Mutations in a nanobody designed against a CHC2-type zinc finger protein

The starting design was a 123-residue nanobody that sat on its target mainly through CDR3, flanked by CDR1 and CDR2. The target was a zinc finger CHC2-type domain-containing protein from unclassified Deltaproteobacteria, or possibly one domain of it. All structures and binding outcomes here were computed, not measured.

Target: MNRVSDKYLRDLLREVVSLRANNCCEWPGCKNTECDPHHFFTKDNLSIRYSPESCLWLCQSHHTGRISAHSQPKIFEAMIIYYQVRTIEWLQEVIVRKNQIITVAPEIYREEQKEKLLAELKRLGIRGWRP

Starting design: QVQLVESGGGLAQAGGSLRLSCAASGRTDGIEVMAWFRQPPGKEREFVAAGFWSNGKTYYADSVKGRFTISRDNAKNTVYLQMNSLKPEDTAVYYCAAAYTGNYGNEERYRYWGQGTQVTVSS

Predicted starting complex, target first:
């Protein structure tokens, strides 16, 4: 009996985040395509760990560079909202989600997230995804 | 997958009005931004207007501000561009576009595009 792994879900999340951003860095004005998902709040919060809505698609410079989401988080948050990459309504929803307590068993939770992520890929036009 | 189909283009006189429609179909859940771009003859495609689902905010290129209004009908998954006080320089192919996340003026962020509708404004 195969269980849904954390790595499987992270790879699936990466695909969803990339497609939702049309594979283009989400820093205002940036057009780089070599990107990674960045969790707006720490991915240690299980409630958002596999949530594509809680992520932005950012190139290395804007993910971990000198002026980036990692190194300048307050500036990053201000930029994202000011340029409407995300809205205040979005931020409010992510804050609510990150504070949720997950009470189901980890195996059940991961299966639920897999179903959600695969449904999102299908909406985005991808069927039969494999890592 | 989302399909966008524009309609309502045509010929108008300077000072006149036209209303463009963009019907969205398919799996439209999660689309946050719908926008209009235009490509004038011999020029690059340029941003016209955008509307955001979550907060209803709208944004306009300076060249159309005050003359064009973007609106939507959520019951029909349709976005409109009301174009008033038309000028010959508004002549272009108008495209509807949709994206899951913002950055409204950057066309690379829009995943779905319509085929375009011609608007021609004569003197």
């Amino acid at each position: 009996m195969n269980r849904v792994s954390d790595k499987y879900l992270r790879d699936l999340l990466r695909e969803v985040v990339s497609l939702r951003a049309n594979n283009c860095c989400e820093w205002p004005g940036c057009k780089n395509t070599e990107c990674d998902p960045h969790h707006f709040f720490t991915k240690d919060n299980l409630s958002i760990r596999y949530s594509p809505e809680s992520c932005l698609w950012l190139c290395q410079s804007h993910h971990t560079g000198r002026i980036s989401a990692h190194s300048q988080p307050k500036i990053f948050e201000a930029m994202i909202i000011y340029y409407q990459v995300r809205t205040i309504e979005w931020l409010q929803e992510v804050i609510v989600r990150k504070n949720q307590i997950i009470t189901v068993a980890p195996e059940i939770y991961r299966e639920e997230q897999k179903e959600k992520l695969l449904a999102e890929l299908k909406r985005l036009g991808i069927r039969g995804w494999r890592p | 997958q989302v399909q966008l189909v524009e309609s309502g283009g045509g010929l108008a006189q300077a000072g006149g009005s036209l209303r463009l429609s963009c019907a969205a179909s398919g799996r439209t859940d999660g689309i946050e931004v719908m926008a209009w771009f235009r490509q004038p003859p011999g020029k690059e495609r340029e941003f016209v207007a955008a509307g955001f689902w979550s907060n209803g905010k709208t944004y306009y290129a300076d060249s159309v501000k005050g003359r064009f209004t973007i609106s939507r009908d959520n019951a029909k998954n349709t976005v409109y561009l009301q174009m008033n006080s038309l000028k010959p320089e508004d002549t272009a192919v108008y495209y509807c576009a949709a994206a899951y996340t913002g950055n409204y003026g950057n066309e690379e962020r829009y995943r779905y595009w319509g085929q375009g509708t011609q608007v021609t404004v004569s003197s």

Residues are numbered sequentially along each chain, without an antibody numbering scheme. The binder's CDR3 lay across target residues L19 to K31 and reached V85, R86 and L124. CDR2 met target Q84 and T87, while CDR1 and the N-terminus met target R123.

In trial 1, R27G+E108K was predicted to bind more tightly than the starting design. Removing CDR1's R27 probably relieved repulsion from target R123, although binder D29 lost its salt bridge there. In CDR3, K108 gave up the glutamate's salt bridge with target K31 but still lay against it and also reached C24. Neither mutation could be credited alone, and the pair became the working design.

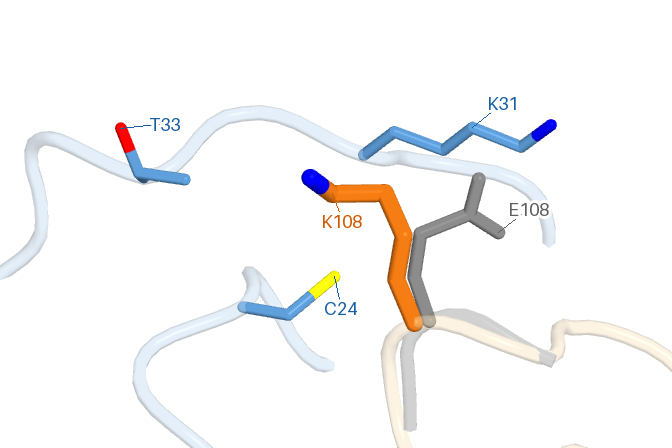
E108K beside target C24, K31 and T33, with the old side chain gray, the new one orange and target residues blue. Dashes in these pictures mark polar contacts in a single prediction; the description keeps to bonds found in a majority of the models.

When F52M+Y112P was introduced in trial 2, predicted binding was greatly weakened. CDR2's F52 had rested against target Q84, which methionine only grazed. In CDR3, proline lost the tyrosine's light contact with target R123 and L124. Either change could have been responsible.

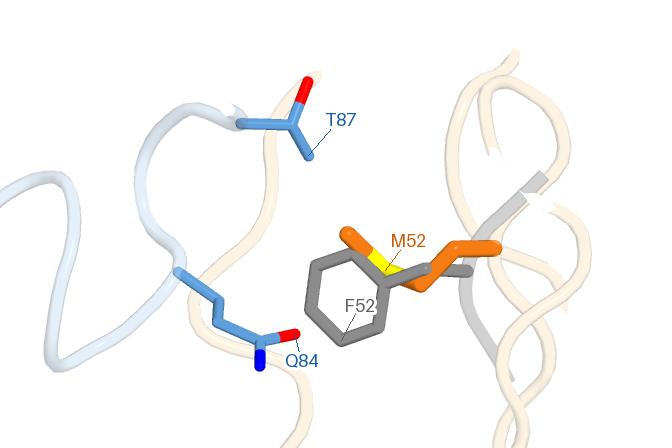
F52M with target Q84 and T87.

With Y110N, in trial 3, the target was expected to be held far more weakly, and the binder could not be placed reliably. CDR3's Y110 had bonded to target N22 through its backbone, which asparagine could also do. That contact did not explain the loss; the ring may have supported the loop's shape.

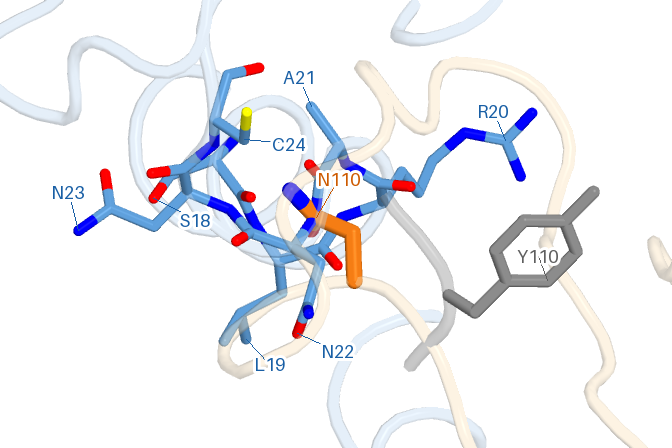
Y110N laid onto the earlier design's pose, with target S18 through C24.

The K57L variant of trial 4 was predicted to bind about as well as the working design and was not kept. Both side chains only brushed target Q84, suggesting that this CDR2 charge mattered little.

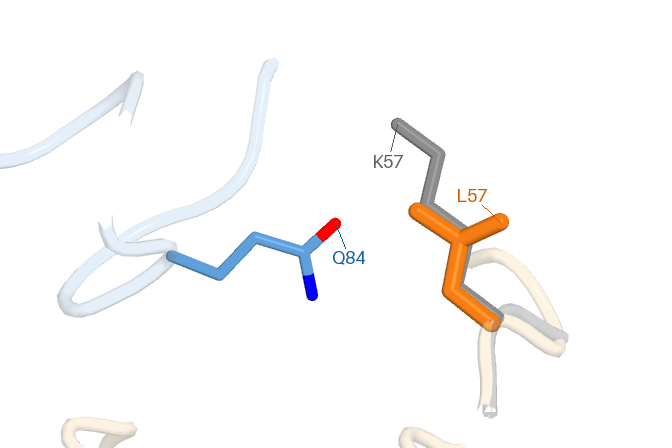
K57L with target Q84.

Introducing F52A+N55L in trial 5 sharply weakened predicted binding and left the pose uncertain. Binder F52 had lain against target Q84, and N55 had hydrogen-bonded to it. Alanine lacks the ring and leucine the polar amide, so CDR2 plausibly lost its hold on that glutamine.

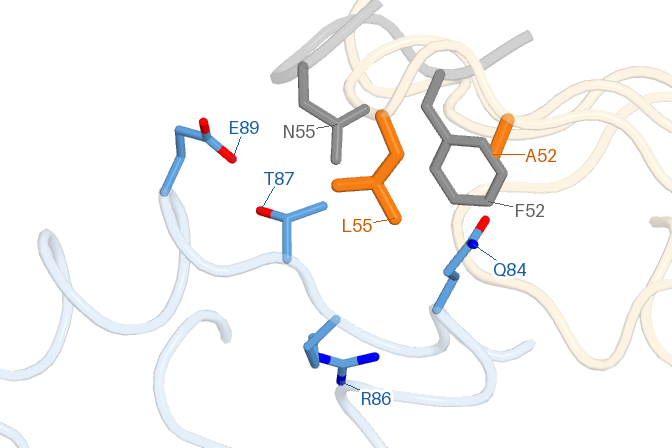
N55L and F52A with target Q84, R86, T87 and E89.

With Y100W+T101K, in trial 6, the expected hold was far weaker, and no dependable pose emerged. CDR3's Y100 had rested on target R20 and L124, while T101 hydrogen-bonded to target E26 and touched R86. Tryptophan may have been too bulky, or lysine repelled by that arginine.

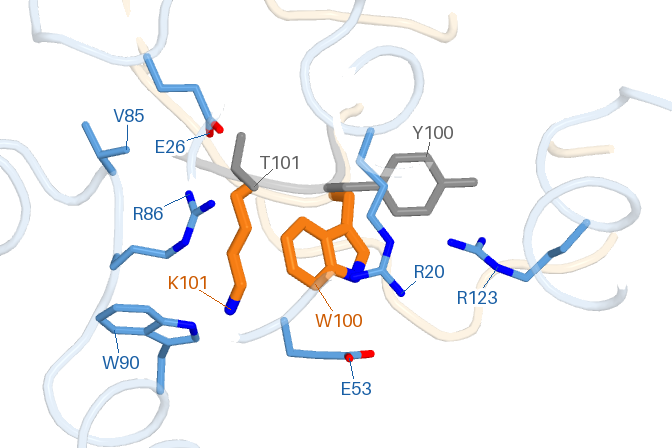
Y100W and T101K with target residues including R20, E26, R86 and R123.

The F52Y+R109Y variant of trial 7 was predicted to bind less tightly. Y52 added a hydrogen bond to the target's Q84 backbone and contact with T87. In CDR3, Y109 traded the arginine's bond to the target's A21 backbone for one to C25 and lost the salt bridge with E26. Losing that charge pair may have outweighed the gains.

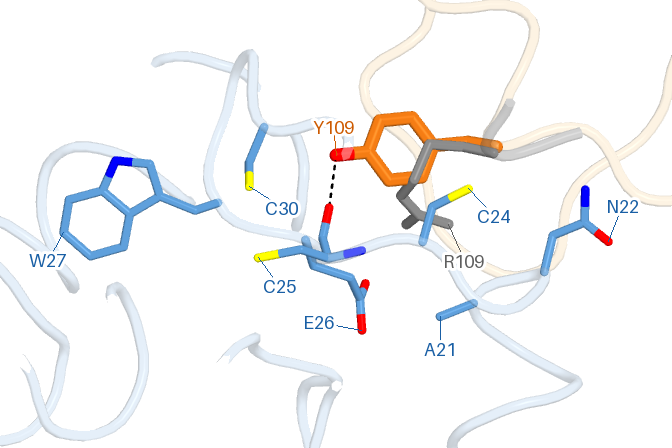
R109Y with target residues including A21, C24, C25 and E26.

When Y112W was introduced in trial 8, predicted binding was weakened. Tryptophan pressed against target L124, which tyrosine had only skimmed, but binder Q1 lost contact with target G125. The larger ring may have nudged the N-terminus aside.

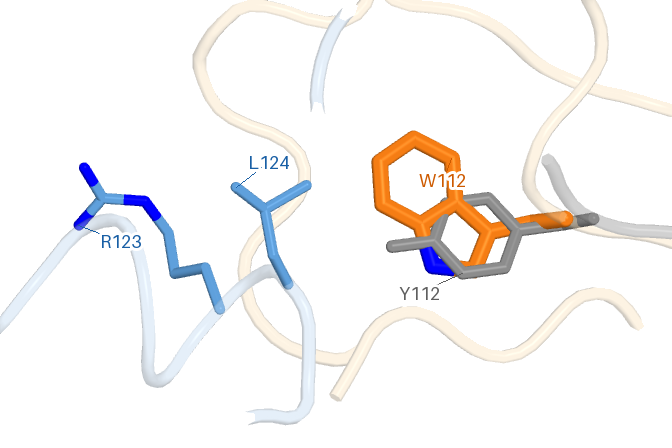
Y112W with target R123 and L124.

With S54R+Y100R, in trial 9, the target was expected to be held much more weakly. In CDR2, R54 exchanged the serine's hydrogen bond to target T87 for a salt bridge with E93. R100 kept contact with target R20 and L124 and paired with E120, but lay close to R123. Repulsion there, or the lost hydrogen bond, may have outweighed the new salt bridges.

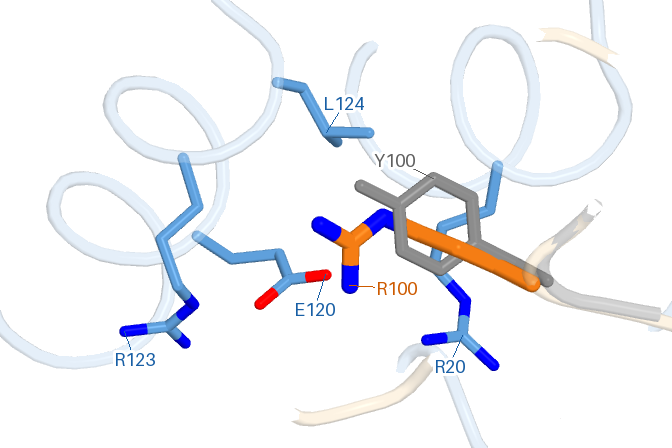
Y100R with target R20, E120, R123 and L124.

The Y100D+R109K variant of trial 10 was predicted to bind far less tightly and had no trustworthy pose. Aspartate offered no ring to cover target R20 and L124. Lysine kept the charge but lacked arginine's flat, branched tip, which may have been needed to engage target A21 and E26 together.

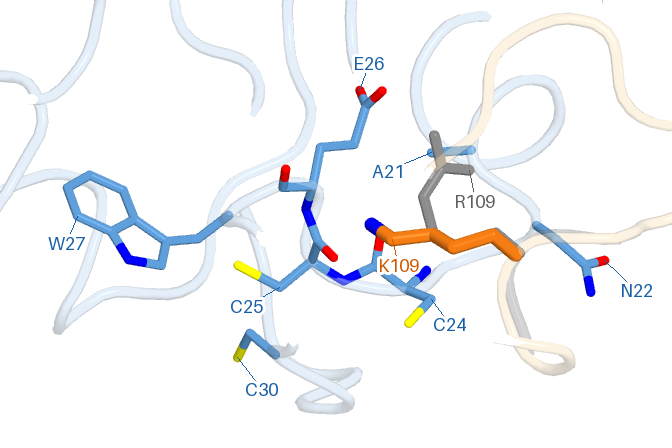
R109K laid onto the earlier design's pose, with target residues including A21, C24 and E26.

Introducing N106L in trial 11 left predicted binding essentially unchanged, and it was not kept. This CDR3 leucine stayed against target K31 but lost the asparagine's bond to the C30 backbone. Binder R109 also lost its salt bridge with target E26 while bonding to the C25 backbone, so gains and losses may have balanced.

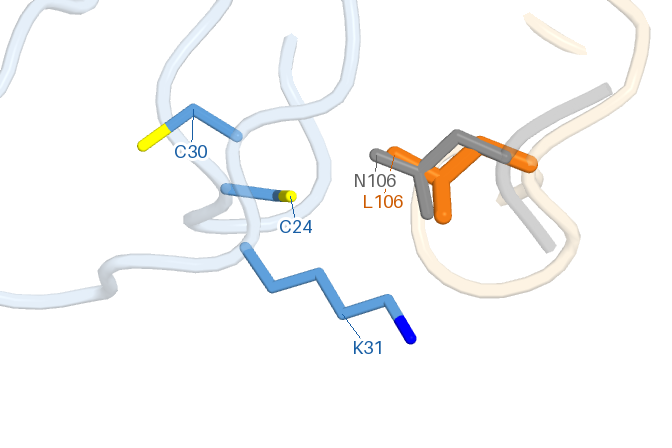
N106L with target C24, C30 and K31.

With G27D, in trial 12, the target was expected to be held more tightly. Aspartate settled against target R123, which glycine had scarcely reached. No salt bridge appeared, but closer contact and opposite charge probably both helped. G27D joined the working design.

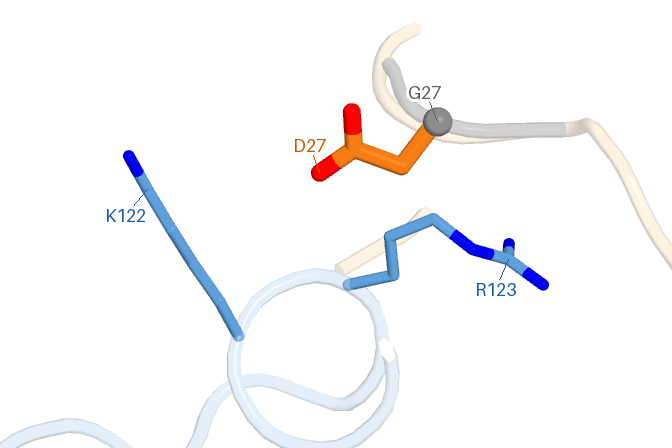
G27D with target K122 and R123.

The Y59R+Y100H variant of trial 13 was predicted to bind more tightly. In CDR2, R59 hydrogen-bonded to target Q84 where tyrosine had simply leaned on it, and binder K57 also closed on that glutamine. H100 preserved contact with target R20 and L124 using a smaller ring. Their separate contributions were unknown, and both were carried forward.

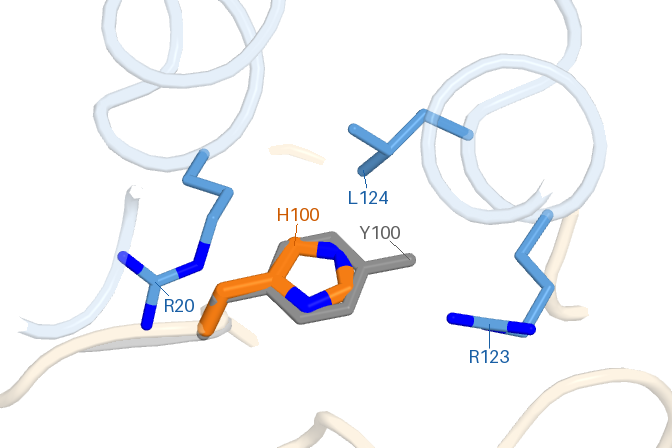
Y100H with target R20, R123 and L124.

When R109I+R111Y was introduced in trial 14, predicted binding fell steeply and the placement became unreliable. Isoleucine could not reproduce R109's polar bonds to target A21 and E26. CDR3's R111 had lain along target L19 and N22 and bonded to the L124 backbone, a reach that tyrosine may not have matched.

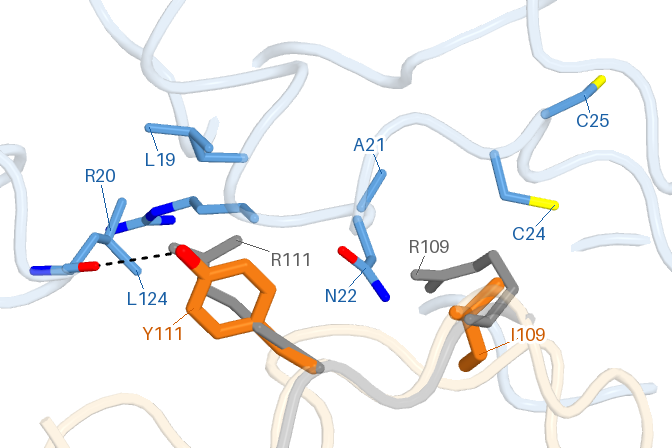
R109I and R111Y with target residues including L19, A21, N22 and L124.

With F52R, in trial 15, the expected hold was weaker. Arginine bonded to the target's Q84 backbone and touched T87, but no longer lay against Q84 as phenylalanine had. The ring's fit was apparently worth more than the added hydrogen bond.

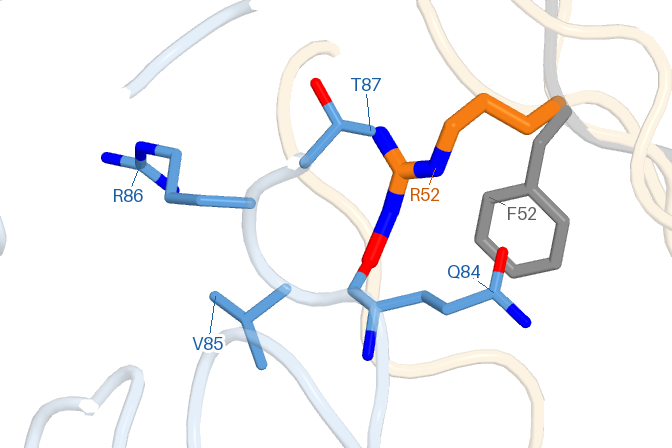
F52R with target Q84, V85, R86 and T87.

The G102R+Y112F variant of trial 16 was predicted to bind far less tightly. In CDR3, R102 touched target Q84, V85 and T87 but lost glycine's backbone bond with V85, while F112 made no lasting contact. Binder T101 lost its bond to target E26, and Q1 and D27 lost their contacts with target R123. The added bulk at 102 may have shifted the binder.

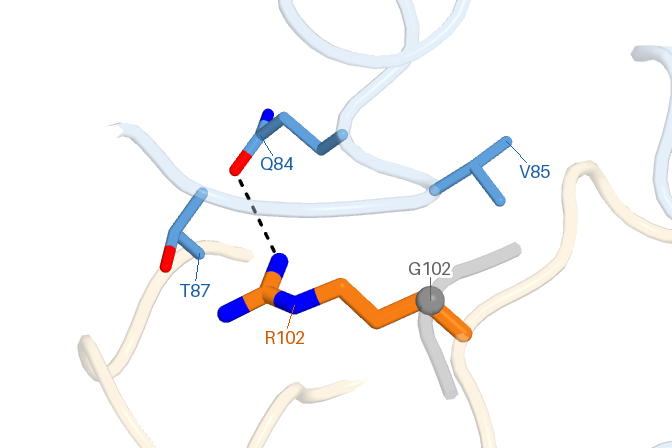
G102R with target Q84, V85 and T87.

The best design overall came from trial 13 and differed from the start by R27D+Y59R+Y100H+E108K. Its interface was modelled confidently, and its predicted binding was far better than the starting design's.

Final design: QVQLVESGGGLAQAGGSLRLSCAASGDTDGIEVMAWFRQPPGKEREFVAAGFWSNGKTRYADSVKGRFTISRDNAKNTVYLQMNSLKPEDTAVYYCAAAHTGNYGNEKRYRYWGQGTQVTVSS

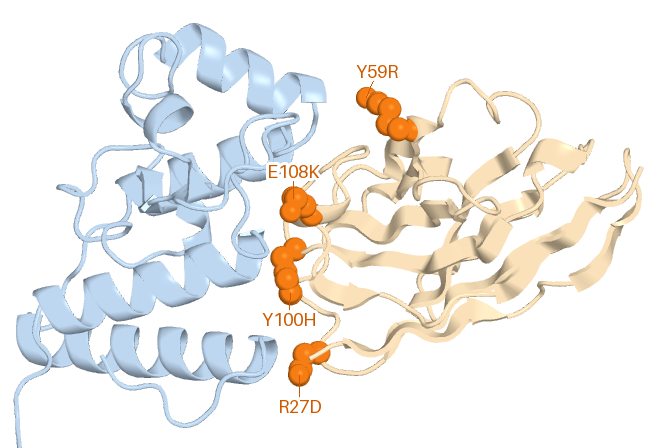
The whole final complex, with the target pale blue, the binder pale orange and side chains that differ from the start as orange spheres.

The predictions favored an intact CDR3 core: T101 and R109 bonding to target E26, G102 pairing backbones with target V85, Y110 beside target N22, and R111 reaching target L124. They also favored a modest ring at binder position 100, over target R20 and L124. Apart from Y110, these preferences rested on paired mutations, as did the acceptance of lysine at 108.

Around target Q84, the predictions favored phenylalanine at binder position 52 with hydrogen-bonding neighbors such as N55 and R59. Facing target R123, they favored an acidic residue at 27. Positions 57 and 106 tolerated leucine without gain. The changes to avoid were positive charge near target R123, extra bulk at binder 102 or 112, and loss of the rings at 52 and 110, since new contacts often failed to make up for a disturbed fit.